Mutating a nanobody against a copper-binding protein from Casimicrobium huifangae

Target sequence: MKLKNISPLLLALLTAAALISNSHAADDAKVADKSGKAIVSHTAIGVVKKLDAKSGSVVLAHEPVKSIDWPSMTMAFKVKNPTLFDKLTEGKKIEFVFTQQGRDYVVEAVK

Starting nanobody, numbered sequentially along the chain: DVQLVESGGGLVQPGGSLRLSCAASESISIFNAMAWYRQGPGEQRELVAVIQDETTLYYADSVKGRFTISRDNAKNMVYLLMSNLRPEDTAVYYCNRMGEGPWGQGTQVTVSS

Computed backbone of the complex, before any changes:
């Protein structure tokens, strides 16, 4: 059985391995979620405008977010970790980390 | 992944109007916020307008009072209504999920001088 067409294989295998290695650029840091998909996080600074702990929603007037070229905006985020509520005092200027999860922008940490 | 296809661009005289459309291959209701960007000749891509759910969050200073972003989740569409167009509005316009994911081909808007 089958050793056919293997002669140029050393070159082809090396080339394929090199192409595979060269095709993976690690330009950004990503964190896998439950499904194994990469999650990209962003750090921002903003003032807490409104917290609704019942719905897990916070409105933040944030400064520009350089990592994704966002300008200053006042937008709604979700808060899924209730231990963060004590750090989300209305009127307070905070540094926070957020991710895109499904349809939502989620605050993951308050620094 | 969701594909976004921009349309409605064209050649228009200064002071004219256009409505750009963004059709998604899947429901856009799965995206909290949608945006329009533009890239003029020799320029970097610039954020033009943002809508989160049904609330407008942002317009670039250069387009305030002239452009209106809207969305229709039932029709699976995002729109940019452009009024009182000026030569400096000449660009390729893109819709996107706030700068995330792949970019479409865009739609060319040319405002003749």
């Amino acid at each position: 059985m089958k050793l056919k067409n293997i002669s140029p294989l050393l070159l082809a295998l090396l080339t394929a391995a090199a192409l595979i290695s060269n095709s993976h650029a690690a330009d950004d840091a990503k964190v896998a979620d439950k499904s194994g998909k990469a999650i990209v996080s962003h750090t921002a600074i903003g003032v807490v405008k409104k917290l609704d702990a019942k719905s897990g929603s916070v409105v933040l007037a944030h400064e520009p977010v350089k990592s994704i070229d966002w300008p200053s905006m006042t937008m709604a985020f979700k808060v899924k970790n209730p231990t963060l509520f004590d750090k989300l005092t209305e009127g307070k200027k905070i540094e926070f980390v957020f991710t895109q999860q499904g349809r939502d922008y989620v605050v993951e940490a308050v620094k | 992944d969701v594909q976004l296809v921009e349309s409605g661009g064209g050649l228009v005289q200064p002071g004219g109007s256009l409505r750009l459309s963004c059709a998604a291959s899947e429901s856009i209701s799965i995206f909290n916020a949608m945006a329009w960007y533009r890239q003029g000749p020799g320029e970097q891509r610039e954020l033009v307008a943002v809508i989160q759910d049904e609330t407008t969050l942002y317009y670039a200073d250069s387009v305030k009072g002239r452009f209106t972003i809207s969305r229709d989740n039932a029709k699976n569409m995002v729109y940019l209504l452009m009024s009182n167009l000026r030569p400096e509005d000449t660009a390729v316009y893109y819709c996107n999920r706030m700068g995330e994911g792949p970019w479409g081909q865009g739609t060319q808007v040319t405002v003749s001088s």

Every structure here was modeled and every binding outcome predicted from those models, with nothing measured.

1. Mutating binder asparagine 32 to aspartate, in CDR1, gave weaker computed binding than the starting design, the first reference. Asn32 had made a backbone-to-backbone hydrogen bond with target Arg103 and packed on Tyr105. Aspartate merely rested against Arg103 in a shifted pose, and its charge may have been unwelcome near target Asp104.

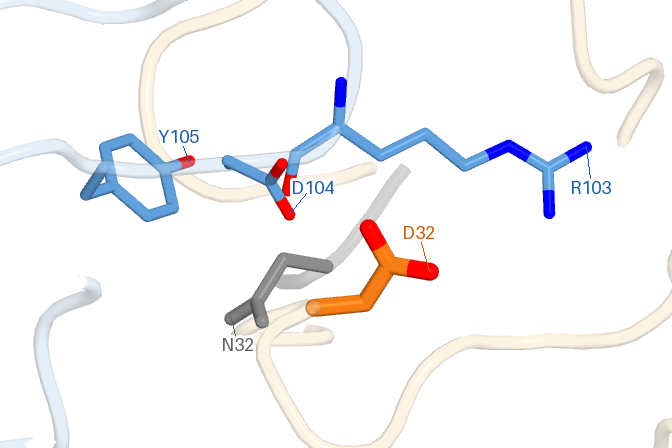
Asparagine 32 to aspartate near target Arg103, Asp104 and Tyr105, with the old side chain gray, the new one orange and target residues blue. Only one of the repeated predictions is pictured each time, with dashes for its possible hydrogen bonds; the text goes by what most predictions agree on, which may be fewer bonds.

2. For tyrosine 58 to serine, in CDR2, the predicted effect on binding was strongly unfavorable. The ring had lain against target Pro71 and Met73. Serine hydrogen-bonded to the target's Thr74 backbone instead, but the pose moved and binder Leu57 left target Met75. A small polar group apparently could not replace the ring's broad surface.

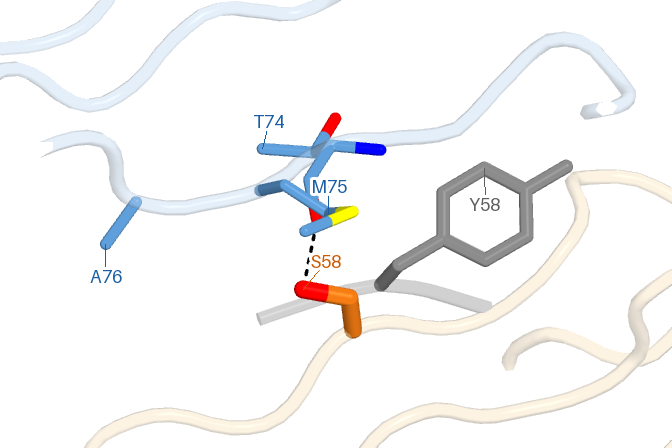
Tyrosine 58 to serine by target Thr74, Met75 and Ala76, with the old binder laid onto the new pose.

3. With arginine 97 to tyrosine, in CDR3, the variant was expected to bind more tightly than the reference. A hydrogen bond to the target's Gly102 backbone gave way to packing on Arg103, whose flat, charged tip often pairs well with aromatic rings. As the pose adjusted, binder Phe31 reached target Ser57 and Ala76. This variant became the reference.

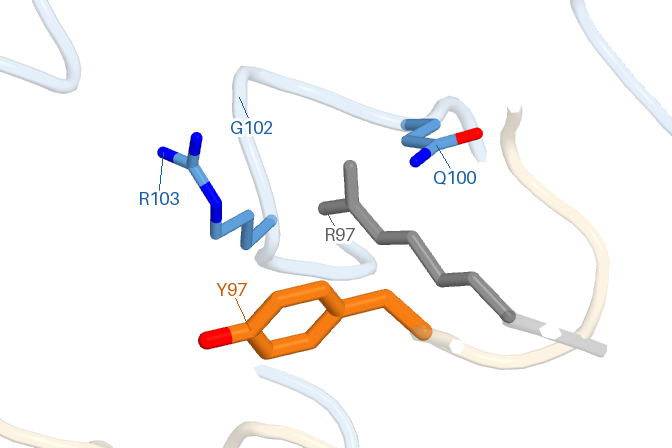
Arginine 97 to tyrosine beside target Gln100, Gly102 and Arg103.

4. With glutamine 52 to leucine and tyrosine 58 to tryptophan, both in CDR2, predicted engagement faded sharply. Gln52 had packed on target Ala76 and hydrogen-bonded to its backbone, which a leucine side chain cannot do, while Tyr58 had covered Pro71 and Met73. No reliable pose emerged, and the two effects could not be separated.

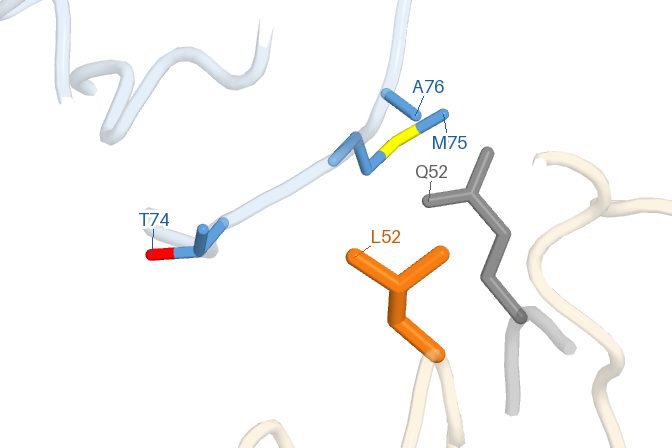
Glutamine 52 to leucine near target Thr74, Met75 and Ala76.

5. In the computational screen, asparagine 32 to glutamate was predicted to weaken binding. In this reference, Asn32 hydrogen-bonded to target Asp104 and the Arg103 backbone. Glutamate traded those bonds for packing and a salt bridge with Arg103. Like aspartate, it lacked the amide's hydrogen-bond donor, which may have mattered more than charge pairing.

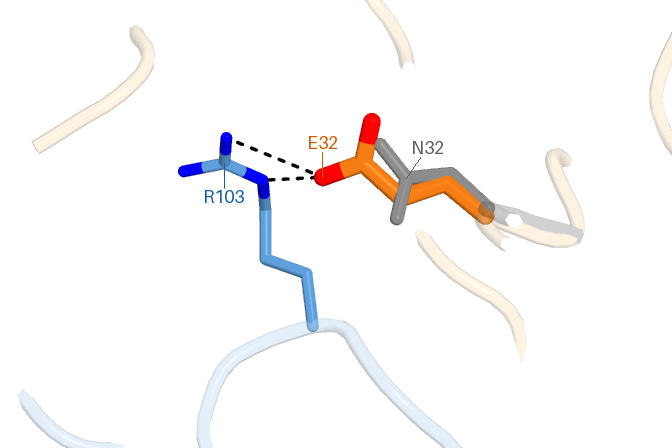
Asparagine 32 to glutamate beside target Arg103, with the old binder laid onto the new pose.

6. With glycine 99 to serine, in CDR3, the binder plausibly held the target better in the model. Glycine had made no lasting contact, and serine only grazed target Gln100 and Tyr105. However, binder Tyr97 and Met98 gained backbone hydrogen bonds to Tyr105, suggesting that the less flexible residue helped organize the loop. Ser99 joined the reference.

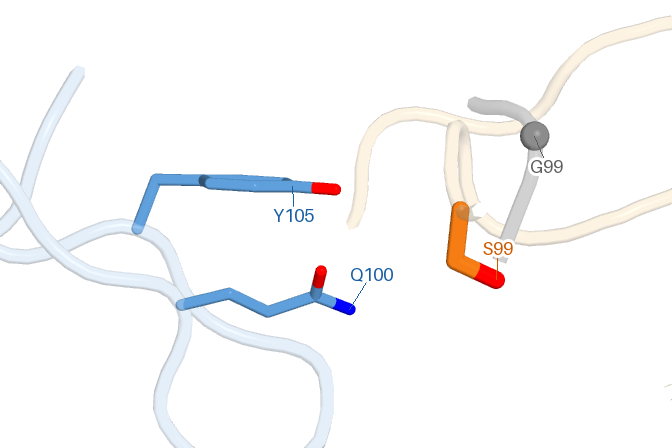
Glycine 99 to serine near target Gln100 and Tyr105.

7. Pairing alanine 33 to leucine, in CDR1, with methionine 98 to leucine, in CDR3, gave tighter computed binding. Ala33 had only brushed target Met75, whereas Leu33 packed against Trp70, Met75 and Tyr105. Leu98 kept methionine's contacts with Trp70 and Met73 but lost its packing and backbone bond to Tyr105 as the pose shifted. Fuller coverage of this hydrophobic patch may explain the gain, although neither mutation was tested alone. Both were carried forward.

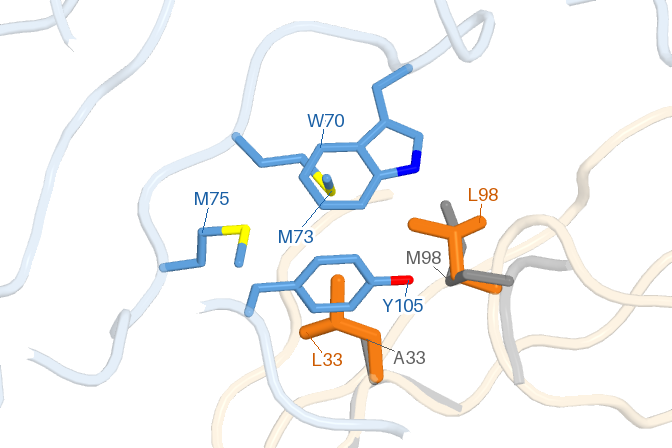
Alanine 33 to leucine and methionine 98 to leucine by target Trp70, Met73, Met75 and Tyr105, with the old binder laid onto the new pose.

8. For tyrosine 97 to arginine with glutamate 100 to glycine, the predicted effect was highly unfavorable. Tyr97 had packed on target Arg103, while Glu100 had formed a salt bridge with it and a hydrogen bond with Gln100. Arg97 just skimmed Tyr105, Gly100 found no stable partner, and binder Phe31 lost its packing. Either mutation could have been responsible.

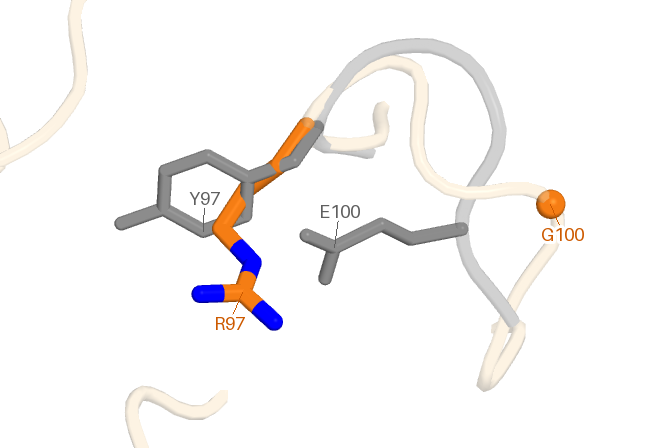
Tyrosine 97 to arginine and glutamate 100 to glycine, with the old binder laid onto the new pose and no target residue close enough to draw.

9. With tyrosine 97 to arginine alone, the variant was expected to bind far more weakly than the reference. Arginine made no persistent contact, perhaps repelled by target Arg103, where the ring had rested. The pose moved, and binder Phe31 again left target Ser57, Ala76 and Lys78. This reversal was thus sufficient for a large predicted loss.

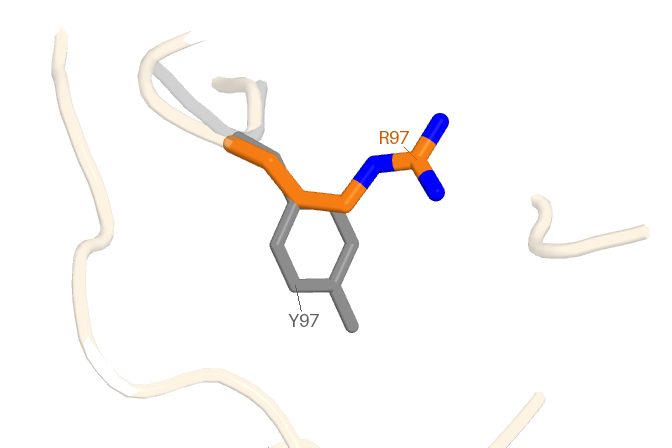
Tyrosine 97 to arginine, with the old binder laid onto the new pose and no target residue near enough to show.

10. With asparagine 32 to glutamate and glutamate 100 to glycine, modeled engagement fell steeply. The salt bridge to target Arg103 passed from binder position 100 to 32, while Gly100 offered only a backbone hydrogen bond to that arginine. Bonds to target Asp104 and Gln100 disappeared, so relocating the charge apparently did not replace the polar network.

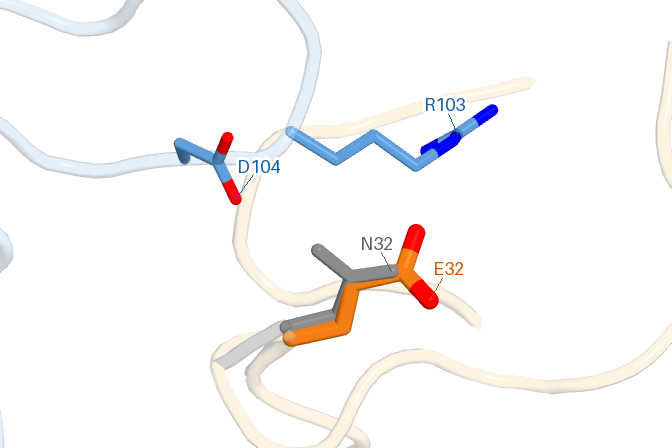
Asparagine 32 to glutamate beside target Arg103 and Asp104.

11. Leucine 57 to aspartate, in CDR2, was predicted to weaken binding greatly. Leucine had nestled against target Met73 and Met75. Aspartate held no regular contact, and binder Thr56 took up packing on Met75 in an altered pose. A carboxylate, which prefers water, was probably a poor match for the nonpolar methionines.

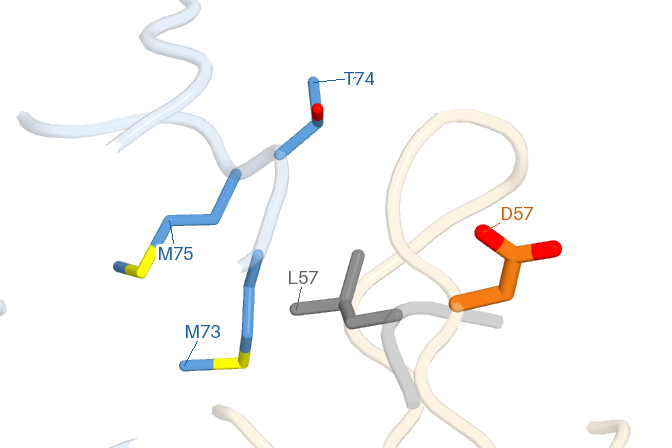
Leucine 57 to aspartate near target Met73, Thr74 and Met75.

12. With serine 29 to asparagine, in CDR1, the modeled binder plausibly held the target about as well as before. Serine had scarcely reached target Asp104, and asparagine formed a hydrogen bond to it. That bond may only have replaced similar ones with water. The reference kept Ser29.

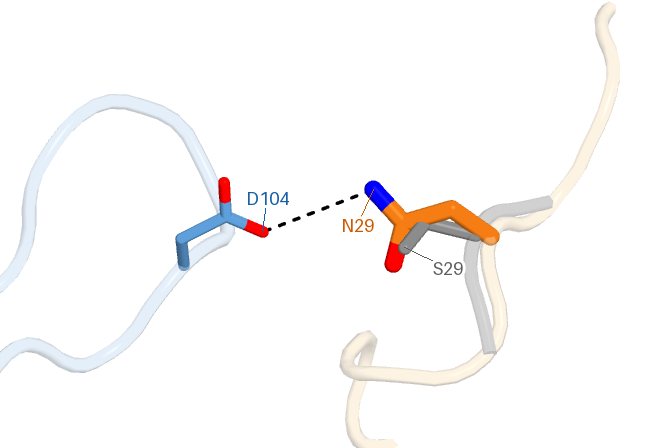
Serine 29 to asparagine beside target Asp104.

13. Tyrosine 58 to arginine gave much weaker computed binding. The complex could not be placed with confidence, so the arginine's contacts were unknown. A flexible, charged side chain presumably made a poor substitute for the ring lying on target Pro71 and Met73.

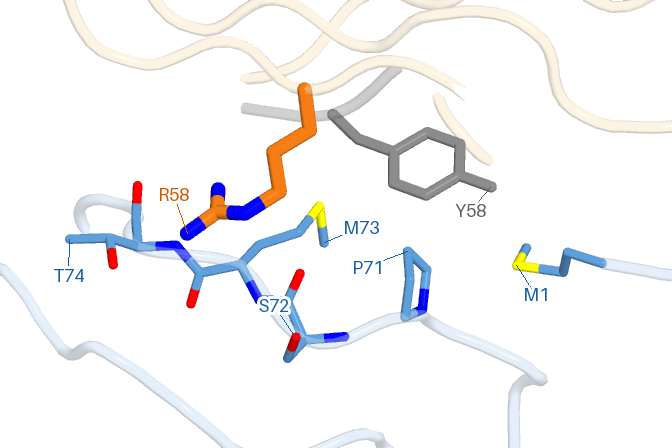
Tyrosine 58 to arginine near target Pro71, Ser72 and Met73, with the variant laid onto the earlier design's pose.

14. For phenylalanine 31 to leucine, in CDR1, together with tyrosine 58 to arginine, the predicted effect was severely unfavorable. Phe31 had packed on target Ser57, Ala76 and Lys78, and Tyr58 on Pro71 and Met73. The pose was again uncertain. Because Arg58 alone had behaved similarly, this variant revealed little about Leu31.

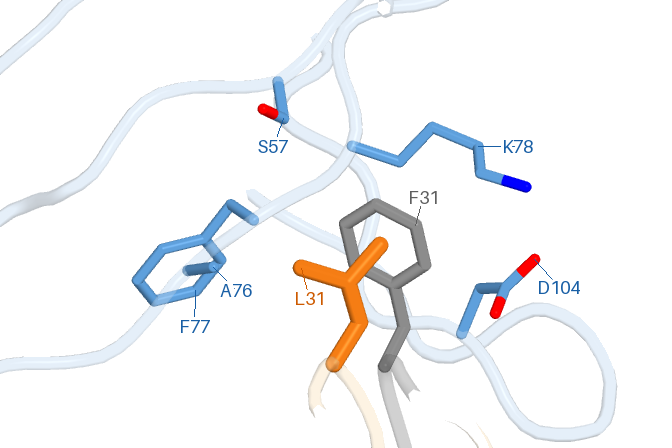
Phenylalanine 31 to leucine near target Ser57, Ala76 and Lys78.

15. With asparagine 32 to glutamate and glutamine 52 to methionine, the variant was expected to bind much more weakly. Glu32 again exchanged asparagine's hydrogen bonds for a salt bridge to target Arg103. Met52 still packed on target Ala76 but lost the bond to its backbone, and the pose shifted. Both lost amides may have contributed.

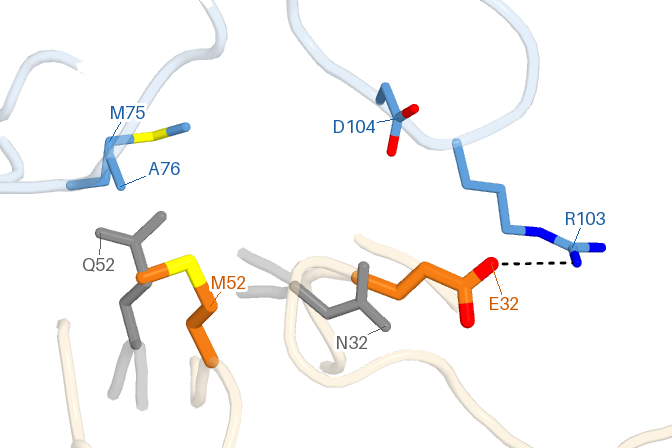
Asparagine 32 to glutamate and glutamine 52 to methionine near target Met75, Ala76, Arg103 and Asp104.

16. With glutamine 52 to tyrosine, predicted engagement dropped markedly, and no dependable pose was found. Glutamine had both touched target Ala76 and hydrogen-bonded to its backbone. The larger, stiffer tyrosine presumably could not reproduce that arrangement on the target strand.

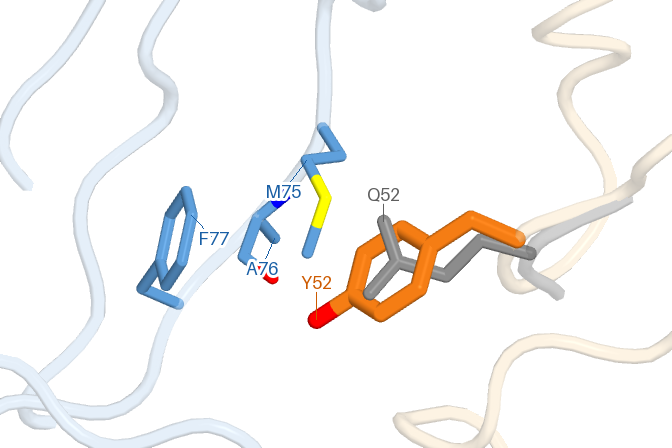
Glutamine 52 to tyrosine near target Met75, Ala76 and Phe77, with the variant laid onto the earlier design's pose.

17. In the screen, leucine 98 to glutamate was predicted to weaken binding substantially. Leucine's packing on target Trp70 and Met73 was replaced, in a shifted pose, by a hydrogen bond to Trp70 and a backbone bond to Tyr105. These probably could not repay the cost of putting a charge against a hydrophobic patch.

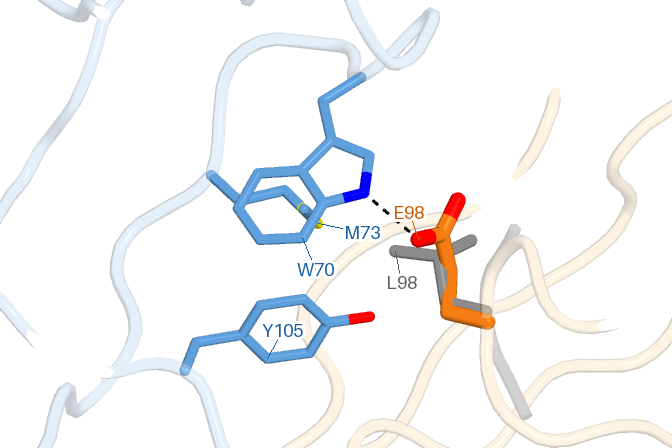
Leucine 98 to glutamate by target Trp70, Met73 and Tyr105.

18. With tyrosine 97 to isoleucine, the binder plausibly held the target far less well in the model. Isoleucine still packed on target Arg103, although the pose changed, so the contacts alone did not explain the loss. Taken with the arginine variants, this suggested a preference for a flat ring over a merely uncharged side chain.

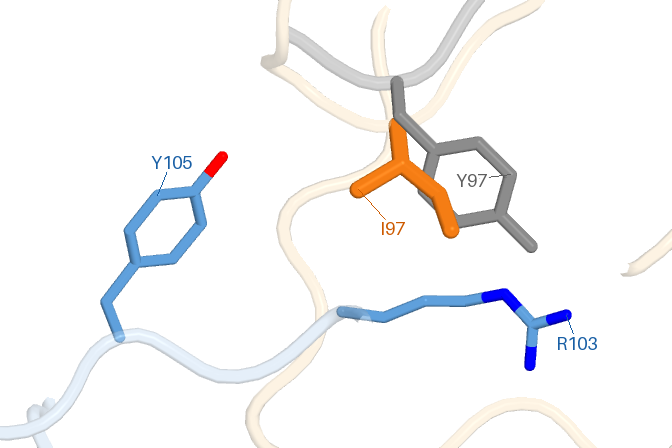
Tyrosine 97 to isoleucine near target Arg103 and Tyr105.

19. Tyrosine 58 to valine gave far weaker computed binding. Valine still touched target Pro71 and Met73, but the pose shifted, with binder Val50 losing target Met73 and Leu57 losing Met75. Tyrosine's size and shape probably helped seat its CDR2 neighbors as well.

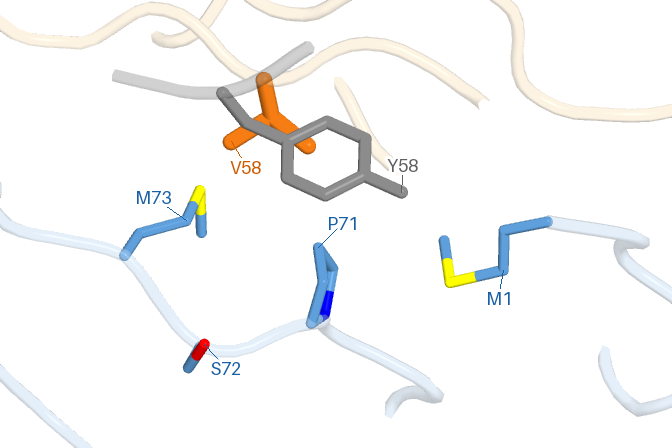
Tyrosine 58 to valine near target Pro71, Ser72 and Met73.

The best design overall was variant 7, carrying Leu33, Tyr97, Leu98 and Ser99. It had a confidently modeled interface and was predicted to bind far better than the starting nanobody.

Final sequence: DVQLVESGGGLVQPGGSLRLSCAASESISIFNLMAWYRQGPGEQRELVAVIQDETTLYYADSVKGRFTISRDNAKNMVYLLMSNLRPEDTAVYYCNYLSEGPWGQGTQVTVSS

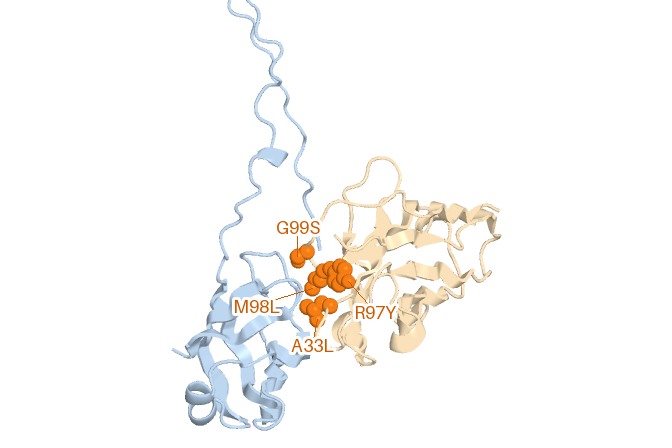
The final complex, with the target pale blue, the binder pale orange and side chains that differ from the start as orange spheres.

The predictions favored nonpolar coverage of target Trp70, Pro71, Met73, Met75 and Tyr105, supplied by binder Leu33, Leu47, Val50, Leu57, Tyr58 and Leu98. They preferred tyrosine at binder position 58 and at 97, against target Arg103. Binder Phe31 added packing on target Ser57, Ala76 and Lys78, though its importance was never isolated.

Around this packing, the models favored neutral amides at binder position 32, for target Asp104 and the Arg103 backbone, and at 52, for the Ala76 backbone. Binder Ser99 ended up hydrogen-bonded to target Trp70 and the Ile68 backbone. Binder Glu100 paired with target Gln100 and Arg103, but was never mutated alone. The predictions argued against acids at binder positions 32, 57 and 98, against replacing Gln52 or either tyrosine, and against giving up close packing for a new hydrogen bond.